# Reshaping a minibinder for a HicB family antitoxin

The starting design is a 91-residue minibinder that lays its second helix across a bacterial HicB family antitoxin, with its third helix alongside.

Target: MVERRKPGTRPRGARVSINVRVPLDHHAVYTRHAEELGIPLGSWVALQLADAQNLPVPAYIEEELRRAQARRDAEDSRQELPMPRTA

Starting design: DHFFIRLLLIILLIIIIKVKELIRKAKRKKLSRKSVKNNFQMIKIEIKKKLQKIKEGLDSKEEKELMQIVMNIIREFFREQEKKVDKFLDQ

On binder helix 2, Q41, M42 and I45 cover a hydrophobic patch formed by the target's L37, L47, V57 and L65, while K44 and K49 pair with the target's acidic D51 and E62. Binder K48 and Q52, along with helix 3, hold the target loop from N54 to V57. All structures and binding effects described here are computed, and none has been measured.

## Round 1: M42L

What does leucine do at position 42 of helix 2? The design ranks better and becomes the running best. Methionine rests only on target L65, whereas leucine also meets R66 and Q69, so its branched shape probably fits this helical surface more closely.

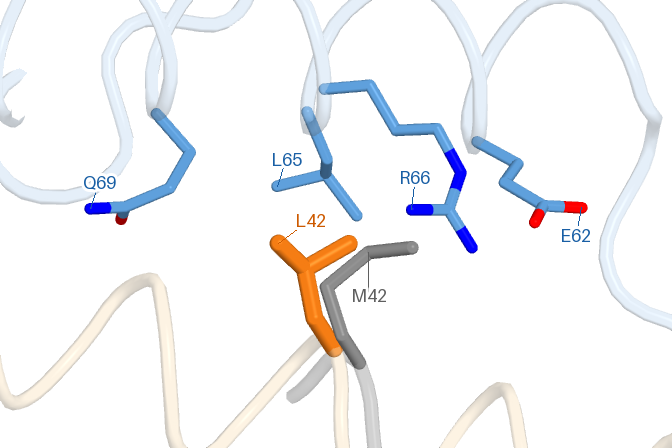
M42L beside target L65, R66 and Q69, with the old side chain gray, the new one orange and target residues blue. Here and below, any dashes link polar atoms that lie close in one sampled model; some don't hold up in repeat predictions, and the text doesn't count them.

## Round 2: K29P + E46D

How do proline in helix 1 and a shorter acid in helix 2 fare? The ranking holds about level, and the running best stays. P29 gives up a salt bridge to target E80. D46 gains one to target R66 but approaches the negative E62, so these effects may cancel.

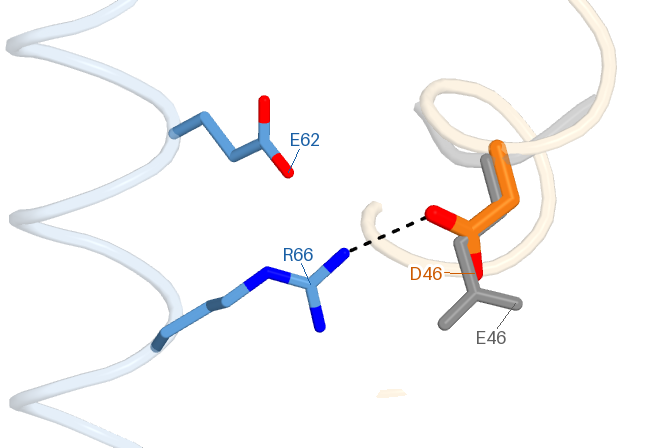
E46D with target E62 and R66.

## Round 3: K48Q + K49R

What follows when two helix 2 lysines become glutamine and arginine? The result is a large predicted loss. R49 preserves the salt bridge to target E62, but Q48 trades hydrogen bonds to the target backbone at A50 and L55 for one to D51. That trade is the likelier cause, though neither replacement is tested alone.

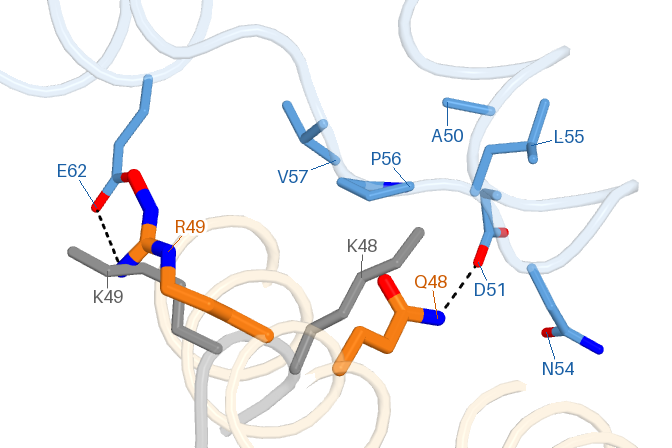
K48Q + K49R with target A50, D51, L55 and E62.

## Round 4: L42V + R75Q

What about shorter side chains on helices 2 and 3? This pair scores far below the running best and cannot be placed reliably on the target. Valine may fall short of the target's L65, R66 and Q69, and glutamine may miss arginine's hold on target D51 and A52.

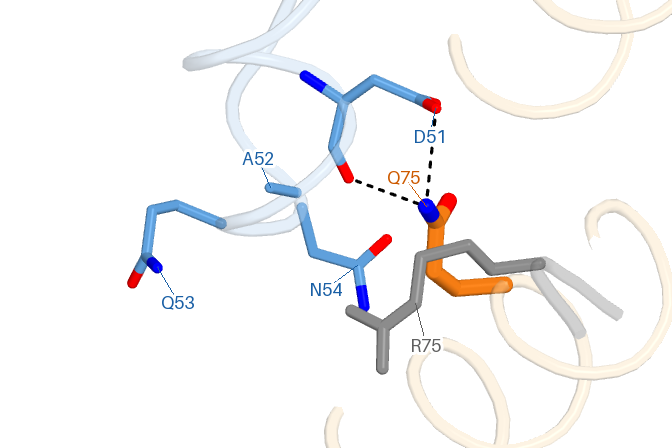
R75Q with target D51, A52 and N54.

## Round 5: R33V + N38D

How does helix 2 take valine and aspartate near its start? The modelled interaction gets weaker. R33 has only a glancing contact to lose. D38 gains a salt bridge to target R72, but lacks the amide that donates a hydrogen bond to the target's L37 backbone. That bond may outweigh the new polar contacts, including those from binder S35 and K37.

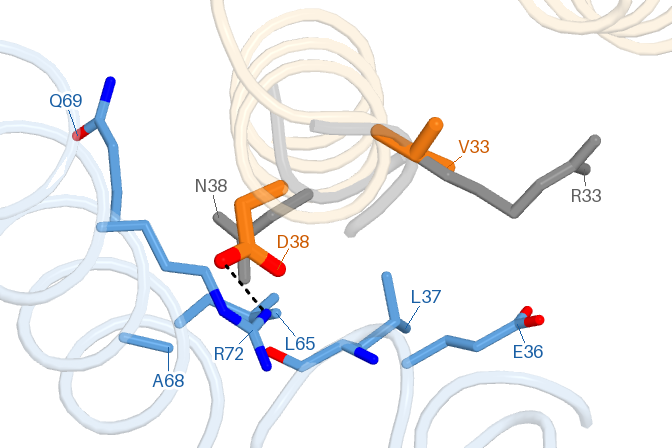
R33V + N38D with target E36, L37, Q69 and R72.

## Round 6: K44R

Does the kind of positive side chain matter at this helix 2 position? Arginine ranks worse than lysine. It keeps the salt bridge to target D51 and adds packing there, while binder K48 gains contact with target V57. These contacts do not explain the result.

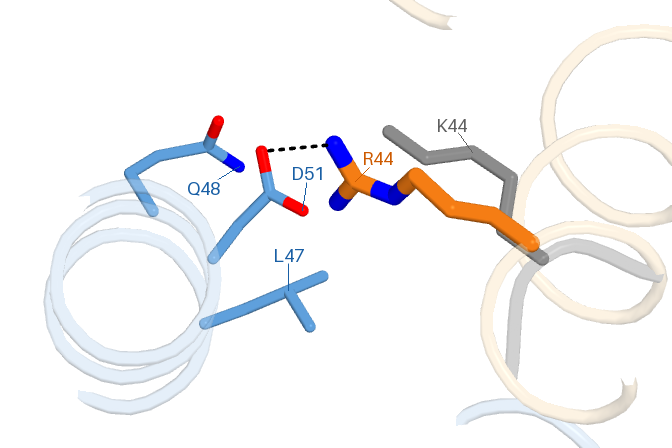
K44R with target L47, Q48 and D51.

## Round 7: K37R + L42F

What do two bulkier side chains on helix 2 bring? They are predicted to destabilize the complex greatly. R37 adds a salt bridge to target E36, while F42 retains target L65 and R66 but loses Q69. The rigid ring may fit poorly where leucine sits, although the pair leaves the cause open.

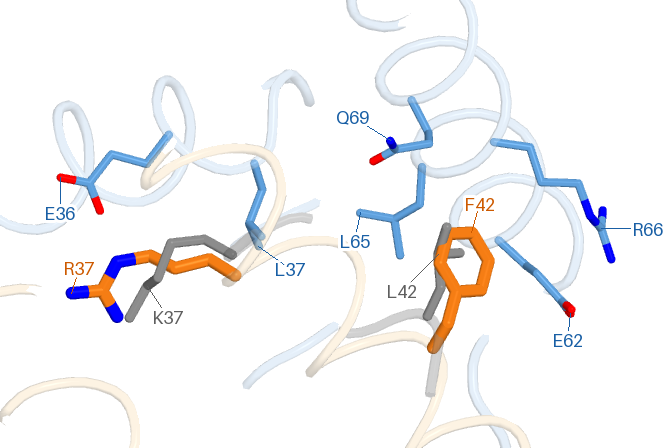
K37R + L42F with target E36, L65, R66 and Q69.

## Round 8: L42D + R79V

What happens with an acid in helix 2 and valine in helix 3? The design ranks far worse, and no dependable binding arrangement emerges. R79 only grazes target A52, so suspicion falls on D42, which would put a charge against the target's hydrophobic L65.

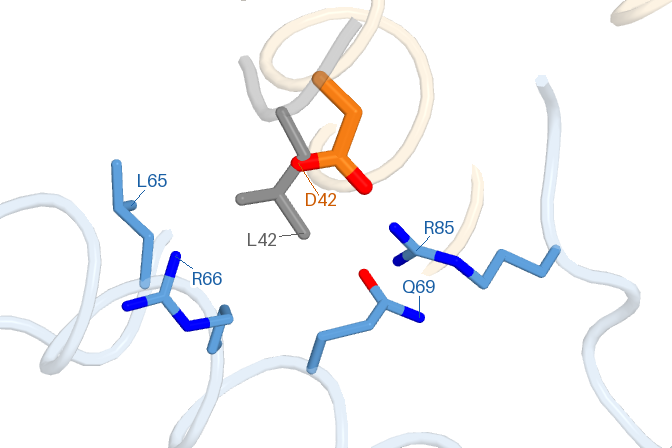
L42D with target L65, R66 and Q69.

## Round 9: L31A + I45M

How do alanine in the loop before helix 2 and methionine within that helix compare? Together they bring a predicted loss. A31 keeps little of leucine's contact with target D76, while M45 meets the same target residues as isoleucine, V57 and E62. Reduced loop packing or methionine's flexibility could be responsible.

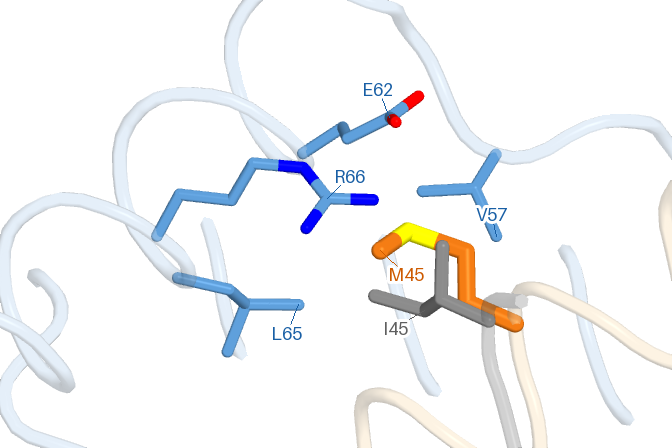
I45M with target V57 and E62.

## Round 10: L31A + R75K

And if that alanine comes with lysine in helix 3? This version scores below the running best. A31 loses target D76. K75 hydrogen bonds to target A52 and N54 but lacks arginine's packing against D51 and A52, and binder M71 parts from N54. Lost packing at either site may account for the drop.

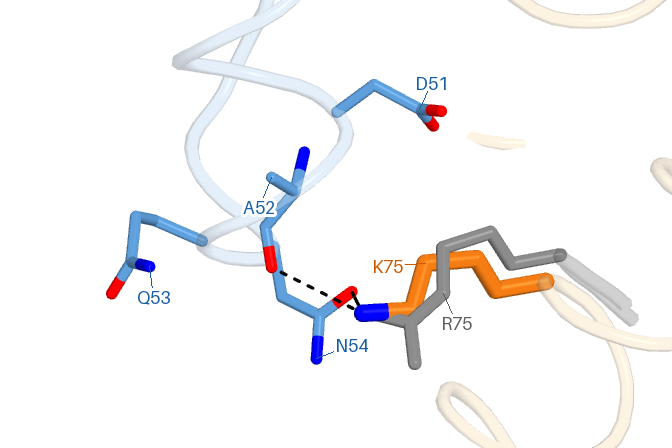
R75K with target D51, A52 and N54.

## Round 11: K37Q + E46N

What if two charges on helix 2 become neutral amides? The modelled interaction gets much weaker. K37 lies against target E36, whereas Q37 only brushes E36 and L37. N46 adds a hydrogen bond to target R66. Removing a positive charge beside E36 may hurt, but the contacts hardly explain so large a loss.

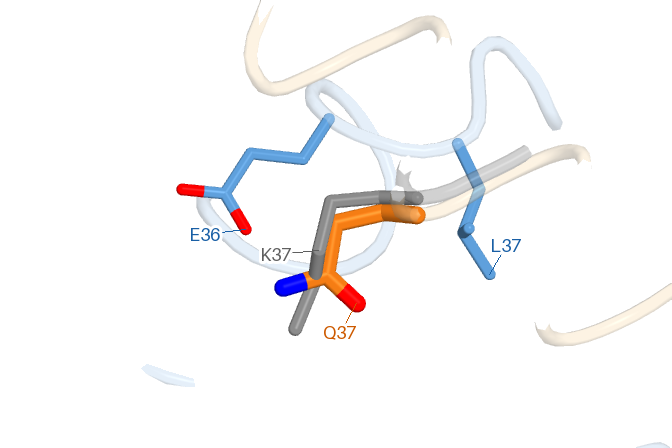
K37Q with target E36 and L37.

## Round 12: N39G + I45V

What comes of trimming two helix 2 side chains? There is a predicted gain, and both replacements enter the running best. G39 keeps the backbone hydrogen bond to target Q69, and V45 stays against target E62 while losing V57 in this model.

Elsewhere, binder Q68 and R75 gain contacts with target N54, and binder K44 loses its salt bridge. The smaller side chains may let the binder settle differently, though neither can be credited alone.

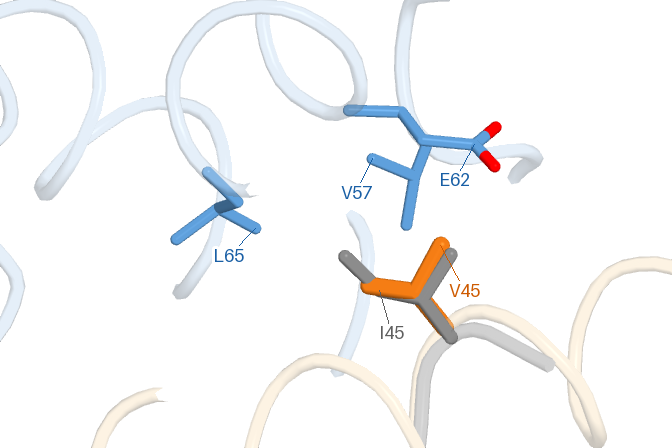
I45V with target V57, E62 and L65.

## Round 13: K37H + M71T

Where do histidine in helix 2 and threonine in helix 3 leave the design? It scores far below the running best, with no trustworthy placement. Binder K37 and M71 lean on target E36 and N54 respectively, and their shorter replacements may not reach.

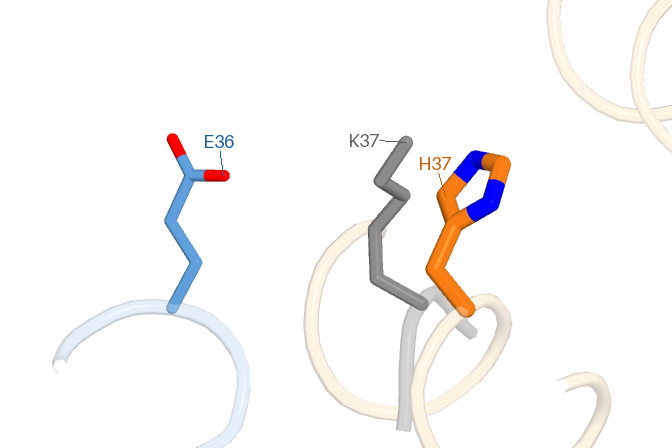
K37H with target E36.

## Round 14: N38W + L42F

How does helix 2 respond to two aromatic rings? The predicted loss is large, and the binder's position becomes uncertain. Tryptophan removes the amide that bonds to the target's L37 backbone, and two rings a helical turn apart may crowd the surface around target Q69.

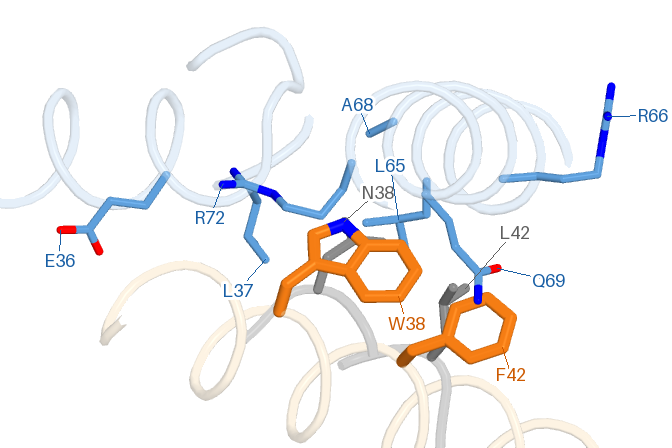
N38W + L42F with target L37, L65 and Q69.

## Round 15: K48M

What does a nonpolar chain do in place of this helix 2 lysine? It is predicted to destabilize the complex severely. K48 hydrogen bonds to the target backbone at A50 and L55 and pairs with D51. Methionine can do neither and finds no lasting contact. Binder Q52 and M71 also lose contacts with target N54, and new salt bridges from binder K44 and R75 to D51 apparently cannot compensate.

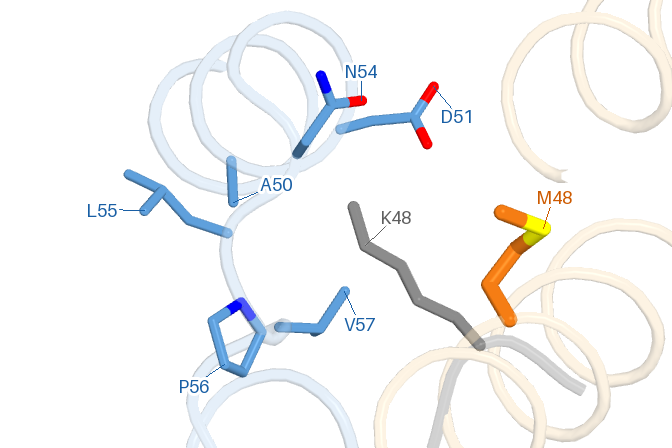
K48M with target A50, D51, N54 and L55.

## Round 16: K48N + Q68D

What about asparagine there, with aspartate in helix 3? The modelled interaction gets stronger, making this the running best. N48 hydrogen bonds to the target backbone at L55 and V57 and rests against V57. D68 makes a backbone hydrogen bond with target N54, while binder Q52 and R75 add bonds to the target backbone. Position 48 therefore seems to need well-placed hydrogen bonds more than charge, though D68 may share the credit.

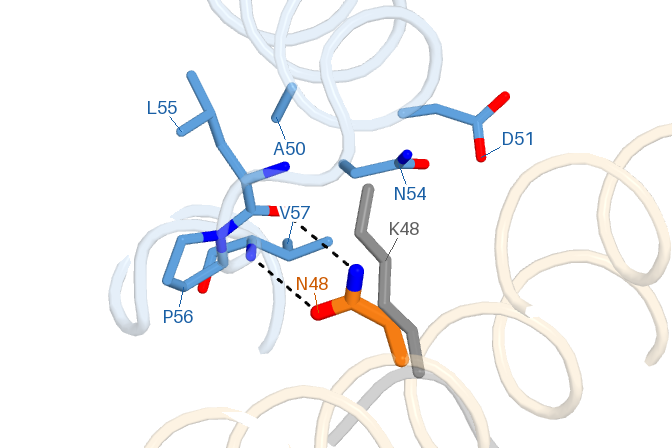
K48N with target N54, L55 and V57.

## Round 17: K49E + Q52L

What is the effect of a reversed charge and a leucine late in helix 2? The design ranks worse. E49 faces target E62 with a like charge where lysine makes a salt bridge. L52 still touches target L55 and P56 but forfeits glutamine's hydrogen bonds, and binder N48 loses target V57. Both replacements plausibly contribute.

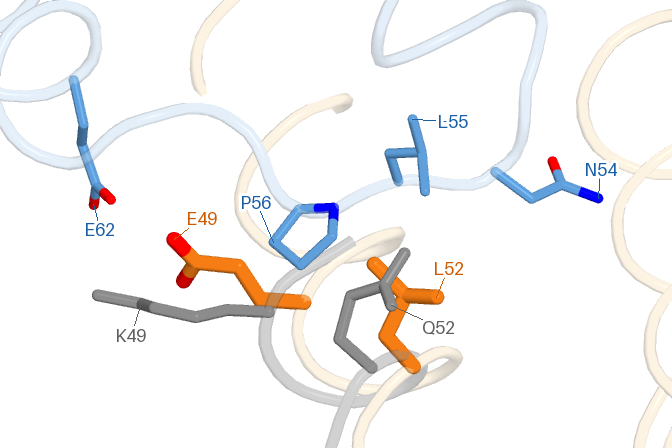
K49E + Q52L with target N54, L55, P56 and E62.

## The final design

The overall best is the round 16 design, which carries N39G + M42L + I45V + K48N + Q68D. It ranks far better than the start, and its interface is predicted with confidence.

Final design: DHFFIRLLLIILLIIIIKVKELIRKAKRKKLSRKSVKNGFQLIKVEINKKLQKIKEGLDSKEEKELMDIVMNIIREFFREQEKKVDKFLDQ

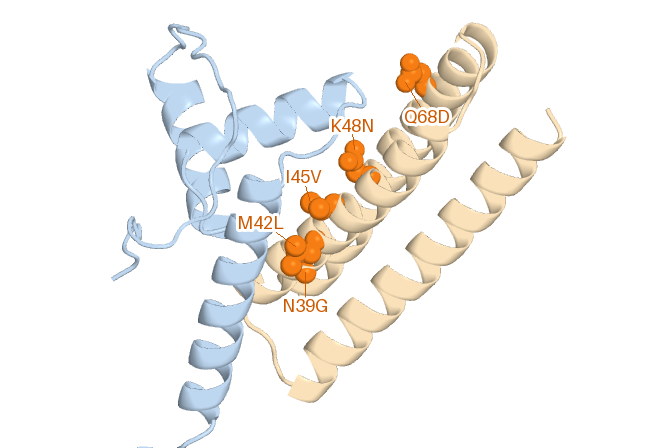
The final complex, with the target pale blue, the binder pale orange and side chains that differ from the start as orange spheres.

## What this target wants from a binder

The predictions favor compact aliphatic side chains at the center of the interface, with binder L42 and V45 joining Q41 over the target's hydrophobic patch. Leucine at 42 has the clearest support, while V45 gains in company with G39.

Around this core, they favor side chains that hydrogen bond to the target's backbone: binder N38 to L37, N48 and Q52 to the N54 to V57 loop, and R75 to D51. Binder D68, M71 and N72 gather around target N54, and binder lysines 37 and 49 suit the target's acidic E36 and E62.

The predictions disfavor methionine at binder position 48 and arginine at 44. Paired replacements also argue, less directly, against valine, phenylalanine or aspartate at 42, an acid at 49, leucine at 52, and shortening L31 or R75. Several designs add a salt bridge and still rank worse, so close fit and hydrogen bonds to the target backbone appear to be the better guide.